Client: The target is shikimate kinase.
Target sequence: MKSQHIFLVGPMGAGKTTIGKHLAGLLGLSFIDVDSEIETRAGADIQWIFDMEGEAGFRERESKVLADLVADKQPKVIATGGGIVLSGDNRGILQASGLVVYLSATFEQLVERTKRDKTRPLLQVDDREAVIKQLIETRSPLYNQVADLVFPSGSTQPLKLAKKLAEAVSSL
Starting binder: MSFVELMKEAIKKLKNPSSLRIFVDINLSEFFSDSDDLKNDALYERLYDRQYEKYKKEFEKLQ

The predicted pose of the binder on its target:
Amino acid sequence: MKSQHIFLVGPMGAGKTTIGKHLAGLLGLSFIDVDSEIETRAGADIQWIFDMEGEAGFRERESKVLADLVADKQPKVIATGGGIVLSGDNRGILQASGLVVYLSATFEQLVERTKRDKTRPLLQVDDREAVIKQLIETRSPLYNQVADLVFPSGSTQPLKLAKKLAEAVSSL
Amino acid sequence: MSFVELMKEAIKKLKNPSSLRIFVDINLSEFFSDSDDLKNDALYERLYDRQYEKYKKEFEKLQ
């Protein structure tokens, strides 16, 4: 059974959009970012969608966009938000609709990436590290459940990683 | 199974209120780009306060 779409999943900062754009170019496929599509359909930034409709509203829009994208059979590279796997329905769609590439991150990478977001200064490093470990424990099984291929992010330049992904996808 | 159930399980494993604040911050920051000035963004602060109060209620129920 040939895969119709290629999905990139993984935590924030994994480079899903950048790597996905390169991959789509190498494969001659169109590229879609689910979060960008949500914004286009809503006519509003994700932050304003969250403000107006809350997290639940965003997740409903995310699931609808995912379902609509896979209903279009033209093969695409689809970059997804880090939380798309939190819905069981979304996991089912991902598994049924194409090849899922999990761009993984180490604990150390996630610690460093959350610092670079310039969010609130956090006073207790051990508490932050414990929360990040817990986020990994919660989400990693869900990413692994849907993944057909797993590639570490951040260890290689985005174009080089996209070339490796293109080779891996072509050999299937 | 559901998003709501997964979030409740994650909150249940948090050890203290400081961890809850960090959990909210990390999860909310996923909705803002790196180019945003999150620490001075009035929209971020409003969303954070609402999300923290919502998750605080869940955190207290699960203790």
Structures and outcomes alike are computed, read from how a model scores the interface, and nothing here is measured. The first change is F31->I, in the binder's helix 2. What does F31 do, and how does the design fare?

Consultant: F31 lies against the target's I46, F50 and F58, and its backbone hydrogen-bonds to Q47. With isoleucine, the design is far more likely to bind, by the model, and becomes the reference. I31 keeps F50 and F58 but gives up I46 and the Q47 bond. Nearby, binder S29 now reaches the target's M12 and R116, and E30 reaches G82. A smaller greasy side chain may suit this spot better, though the contacts at 31 alone don't explain so large a gain.

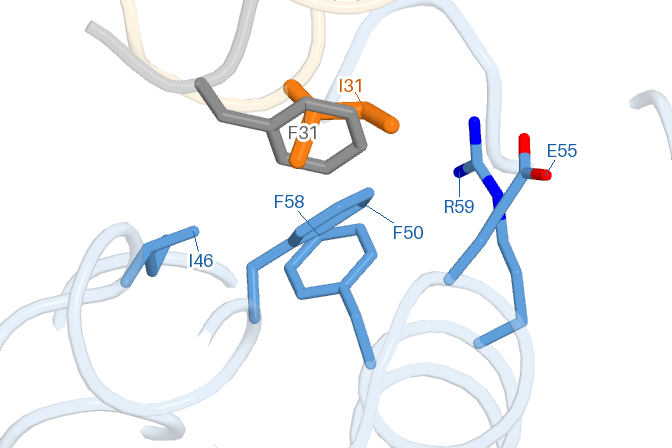
F31->I in close-up, with the old side chain gray, the new one orange and the target's I46, E55, F50, F58 and R59 blue. Throughout, dashed lines are the polar contacts of just the one model drawn; only those that persist from model to model count as bonds in the text.

Client: Next, F3->E + K13->D + E30->Y. What do those three residues touch?

Consultant: In helix 1, F3 rests on the target's E55, R59 and L86, and K13 on Q134. In helix 2, E30 touches M12 and G82 and forms a salt bridge with R139. The triple change is a far poorer predicted binder, so the reference stays. The model offers no pose it trusts, so new contacts can't be read. Y30 has no negative charge to offer R139, which may contribute, but the three changes can't be separated here.

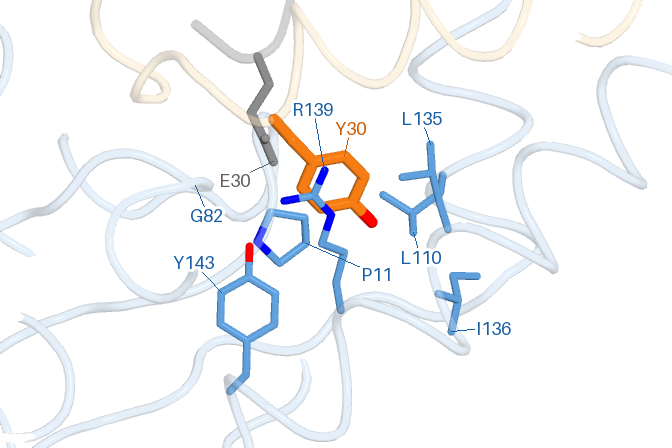
E30->Y, one of the three changes, near the target's G82, L135, R139 and Y143.

Client: And Y44->F in helix 3?

Consultant: Y44 makes only slight contact with the target's Q47 and R116. Even so, the design is far less likely to bind, by the model, and the reference holds. No reliable pose comes back. The change removes a single hydroxyl, and the contacts don't explain a drop of that size.

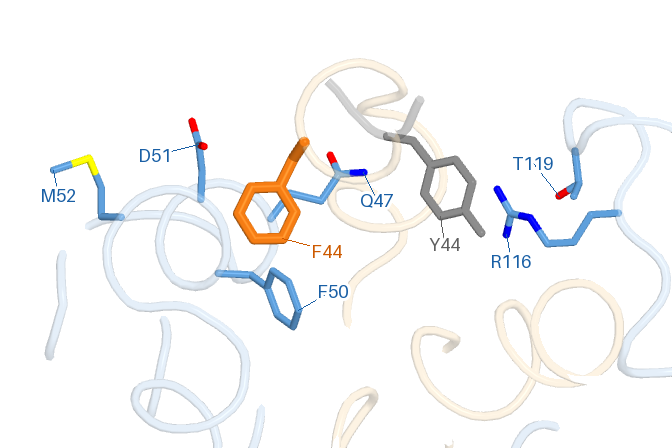
Y44->F laid onto the earlier design's pose, near the target's Q47, F50, D51 and R116.

Client: What about M7->Q, in helix 1?

Consultant: M7 only grazes the target's E55. The model sees no real difference between this design and the reference, which is kept. Q7 grazes E55 and L86. With so little contact either way, a polar side chain probably costs little here.

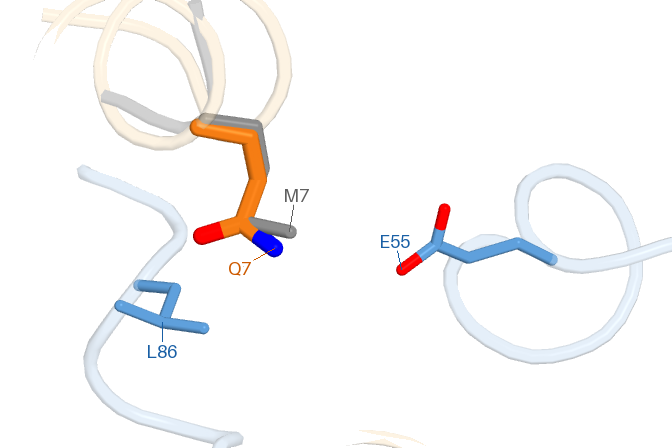
M7->Q beside the target's E55 and L86.

Client: L43->G, in helix 3?

Consultant: L43 lies against the target's Q47, W48 and D51. The glycine design is a far poorer predicted binder, and the reference is unchanged. G43 keeps only a faint touch on Q47. Binder S29 also loses M12 and R116, and R50 loses its bond to the backbone of F50. Glycine has no side chain to fill the space leucine occupied, which is the likely cause.

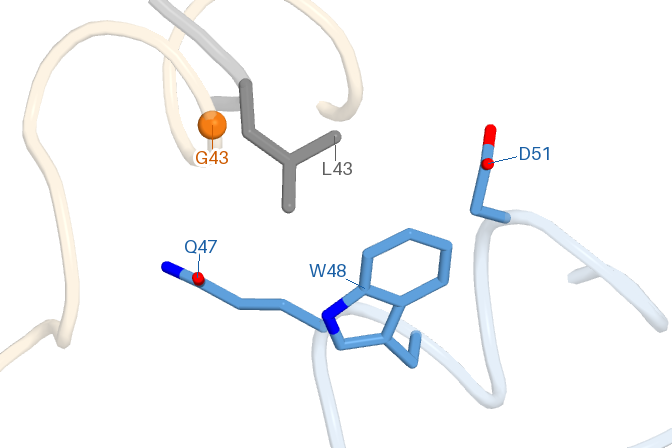
L43->G beside the target's Q47, W48 and D51.

Client: Then R50->W, further along helix 3?

Consultant: R50 pairs its charge with the target's D51, and its side chain hydrogen-bonds to the backbone of F50 and D51. By the model, the tryptophan design is far less likely to bind, so the reference remains. It has no dependable pose. Tryptophan carries no positive charge to answer D51, which probably matters.

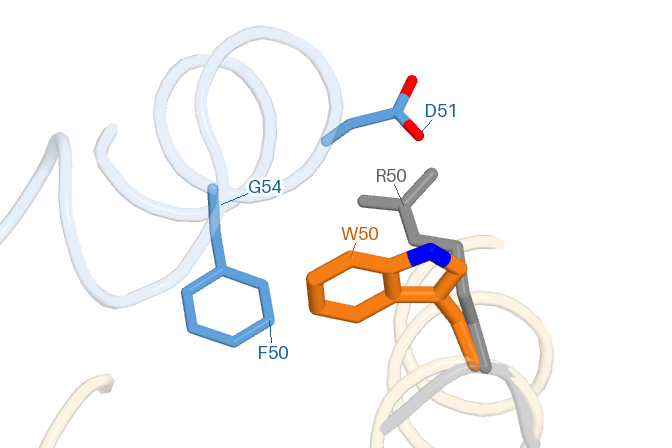
R50->W near the target's F50, D51 and G54.

Client: Position 30 again, this time alone: E30->G?

Consultant: E30 still touches the target's M12 and G82 and holds its salt bridge with R139. The design is a far poorer predicted binder, and the reference stands. Again there is no trustworthy pose. Glycine removes both the charge and the side chain, so the loss of the R139 pairing is a reasonable suspect.

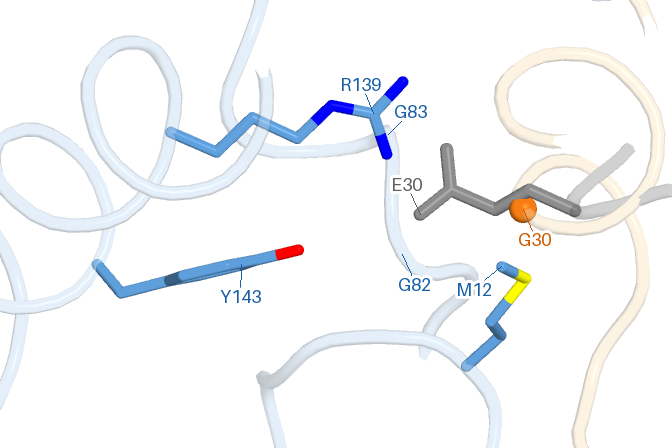
E30->G near the target's M12, G82, R139 and Y143.

Client: N27->Y, also in helix 2?

Consultant: N27 has just a light contact with the target's R139. With tyrosine there, the design is far less likely to bind, by the model, and isn't adopted. No pose is reliable enough to read. Tyrosine is much bulkier and may not fit, but the old contact is too slight to explain the result.

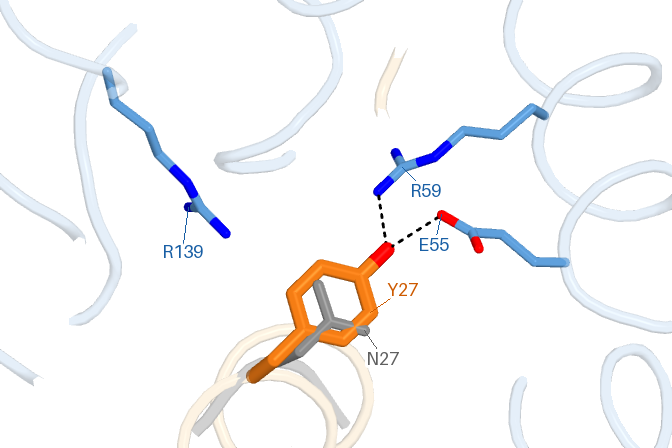
N27->Y near the target's E55, R59 and R139.

Client: Now L6->M + L38->A + L43->G. What are the old residues doing?

Consultant: L6, in helix 1, sits on the target's L86. L38, in a loop, has no steady contact, and L43 covers Q47, W48 and D51. Together the changes make a poorer predicted binder, and the reference is kept. M6 reaches L86 and L142, A38 still touches nothing steadily, and G43 only brushes Q47. Losing leucine at 43 is the likeliest cost, since that change alone also does badly. The drop is smaller this time, but which companion softens it, if either does, is unclear.

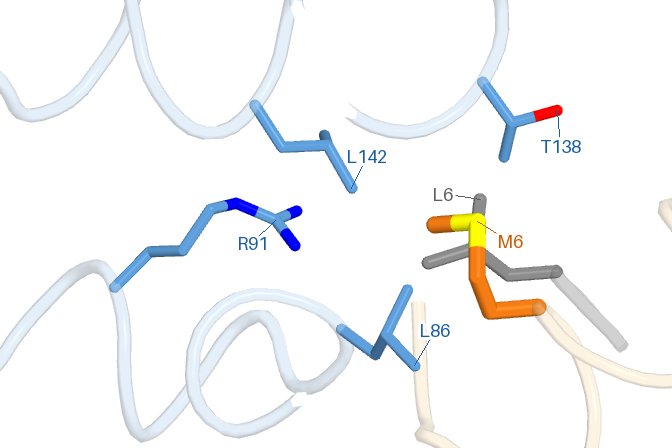
L6->M, one of the three changes, near the target's L86, R91, T138 and L142.

Client: I26->V, in helix 2?

Consultant: I26 lies against the target's T114 and L135. The valine design is a far poorer predicted binder, so the reference is unchanged. V26 has only a weak touch on L135, and binder F23 loses L135 too. Valine is slightly shorter, and that may be enough to leave the greasy contact unfilled.

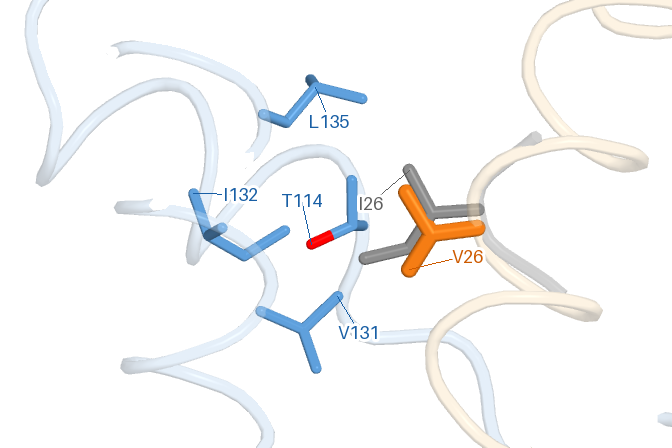
I26->V near the target's T114, V131, I132 and L135.

Client: S19->Q, in the same helix?

Consultant: S19 lightly touches the target's D127 and V131. This design is more likely to bind, by the model, and becomes the new reference, carrying Q19 alongside I31. Q19 hydrogen-bonds to D127 and rests on both residues, while binder N16 and S18 also gain contact with D127. A longer polar side chain probably reaches the acid better. F23 and I26 do lose L135, and S29 loses its bond to R116.

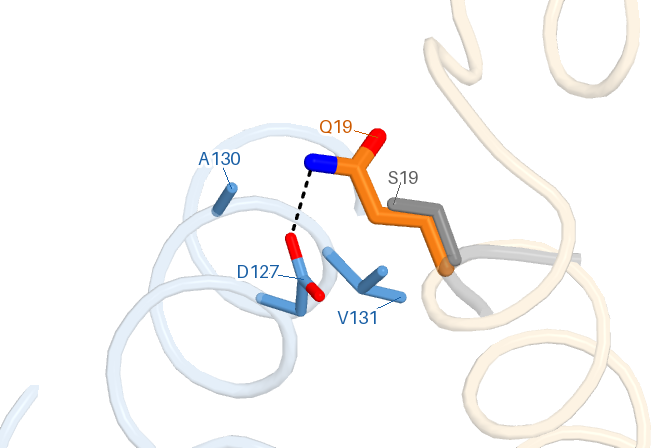
S19->Q near the target's D127, A130 and V131.

Client: M1->L + D25->S + S35->R?

Consultant: M1, in the leading loop, grazes the target's L86, G88 and R91. D25, in helix 2, has no steady contact, and S35, in a loop, grazes E39 and I46. By the model, this design is about as likely to bind as the reference, which stays. L1 grazes L86 and R91, S25 grazes D117 and R120, and R35 forms salt bridges with D33 and E39. Those new charge pairs may be offset by losses elsewhere: S18 leaves D127 and E30 leaves M12.

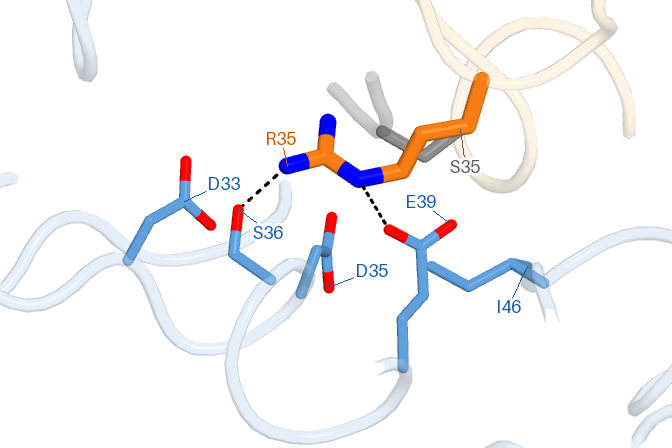
S35->R, one of the three changes, near the target's D33, D35, E39 and I46.

Client: D34->E, in that loop?

Consultant: D34 pairs with the target's K16 but also sits near D35, a like charge. The design is a predicted binder on a par with the reference, so nothing is carried forward. E34 touches D35, lies near D33 and no longer pairs with K16. The charge is the same, which may be why little changes.

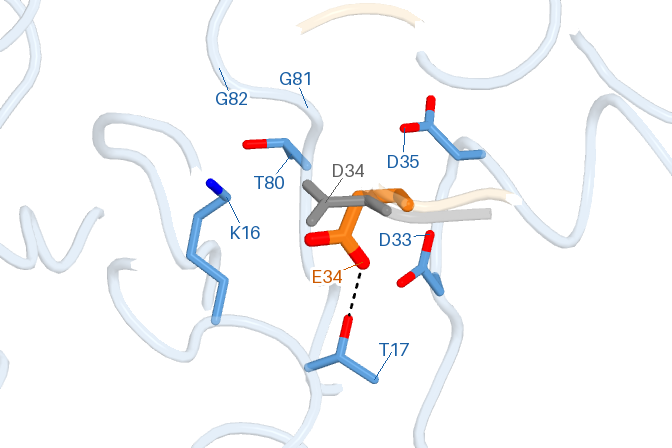
D34->E near the target's K16, D33, D35 and G82.

Client: L6->F + S29->Q + Y44->F?

Consultant: L6 sits on the target's L86, S29 on M12, and Y44 just grazes Q47. The combination is a better predicted binder, and all three changes enter the reference. F6 covers L86, T138 and L142. Q29 touches M12, T114 and R116, and its side chain hydrogen-bonds to the backbone of T114. F44 lies on R116. Larger side chains at 6 and 29 plausibly cover more of the target, but no single change can take the credit. Y44->F did badly alone in an earlier reference, so its effect may depend on its surroundings.

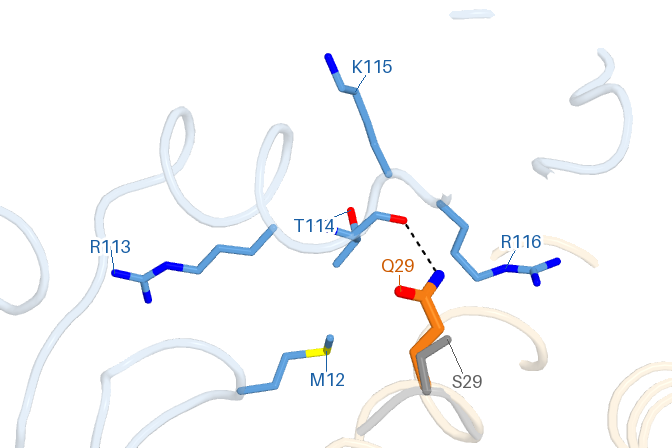
S29->Q, one of the three changes, near the target's M12, T114 and R116.

Client: Y48->S, in helix 3?

Consultant: Y48 lies against the target's R120. The outcome is level with the reference, by the model, and the tyrosine is kept. S48 hydrogen-bonds to R120 instead. One polar contact may stand in for the aromatic one, though D25 also loses its salt bridge with R116 and K54 gains one with E55.

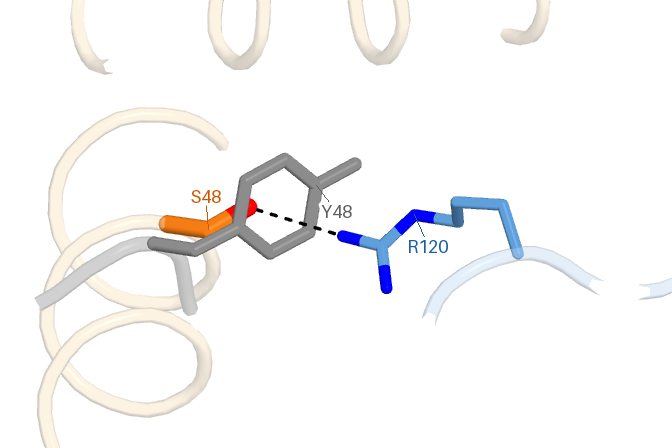
Y48->S beside the target's R120.

Client: F3->E + D25->E + I26->L?

Consultant: F3 covers the target's E55, R59 and L86, D25 pairs with R116, and I26 lies on T114, I132 and L135. This design is less likely to bind, by the model, and is set aside. E3 keeps R59 and L86, E25 pairs with both R116 and R120, and L26 touches M12 and T114 but not I132 or L135. The extra charge pair evidently doesn't make up for the rest. Less greasy contact at 3 and 26 may be to blame, though the changes aren't separated.

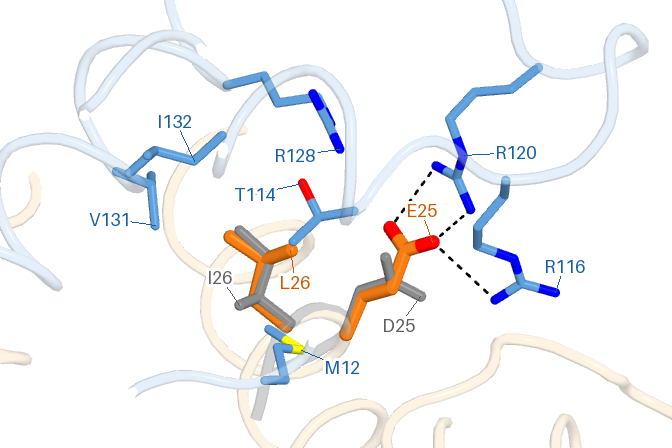
I26->L and D25->E near the target's M12, T114, R116, R120 and I132.

Client: So which design is best overall?

Consultant: The one with L6->F + S19->Q + S29->Q + F31->I + Y44->F, which is far more likely to bind than the start, by the model.
Final binder: MSFVEFMKEAIKKLKNPSQLRIFVDINLQEIFSDSDDLKNDALFERLYDRQYEKYKKEFEKLQ

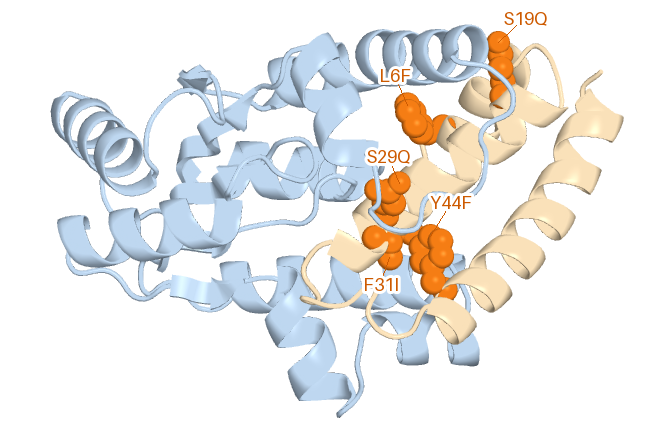
The whole final complex, target pale blue and binder pale orange, with the side chains that differ from the start as orange spheres.

Client: What does this target want from a binder?

Consultant: The predictions favor greasy side chains of the right size along one face. Leucine at 43 covers Q47, W48 and D51, and glycine there does poorly both times. Isoleucine at 26 suits T114, I132 and L135: valine is far poorer, and leucine appears only in a poorer combination. At 31, isoleucine beats phenylalanine against F50 and F58.

Charge matters at two places. Position 30 favors an acid facing R139, and position 50 a base facing D51. Near D127, a long polar side chain at 19 helps.

Phenylalanine at 6 and glutamine at 29 look promising, but they arrive together with F44, whose own value is unsettled. F3 is probably worth keeping, as glutamate there appears only in poorer combinations. Positions 7, 34 and 48 tolerate the swaps tried. The things to avoid are glycine at 30 or 43, losing the base at 50, and tyrosine at 27.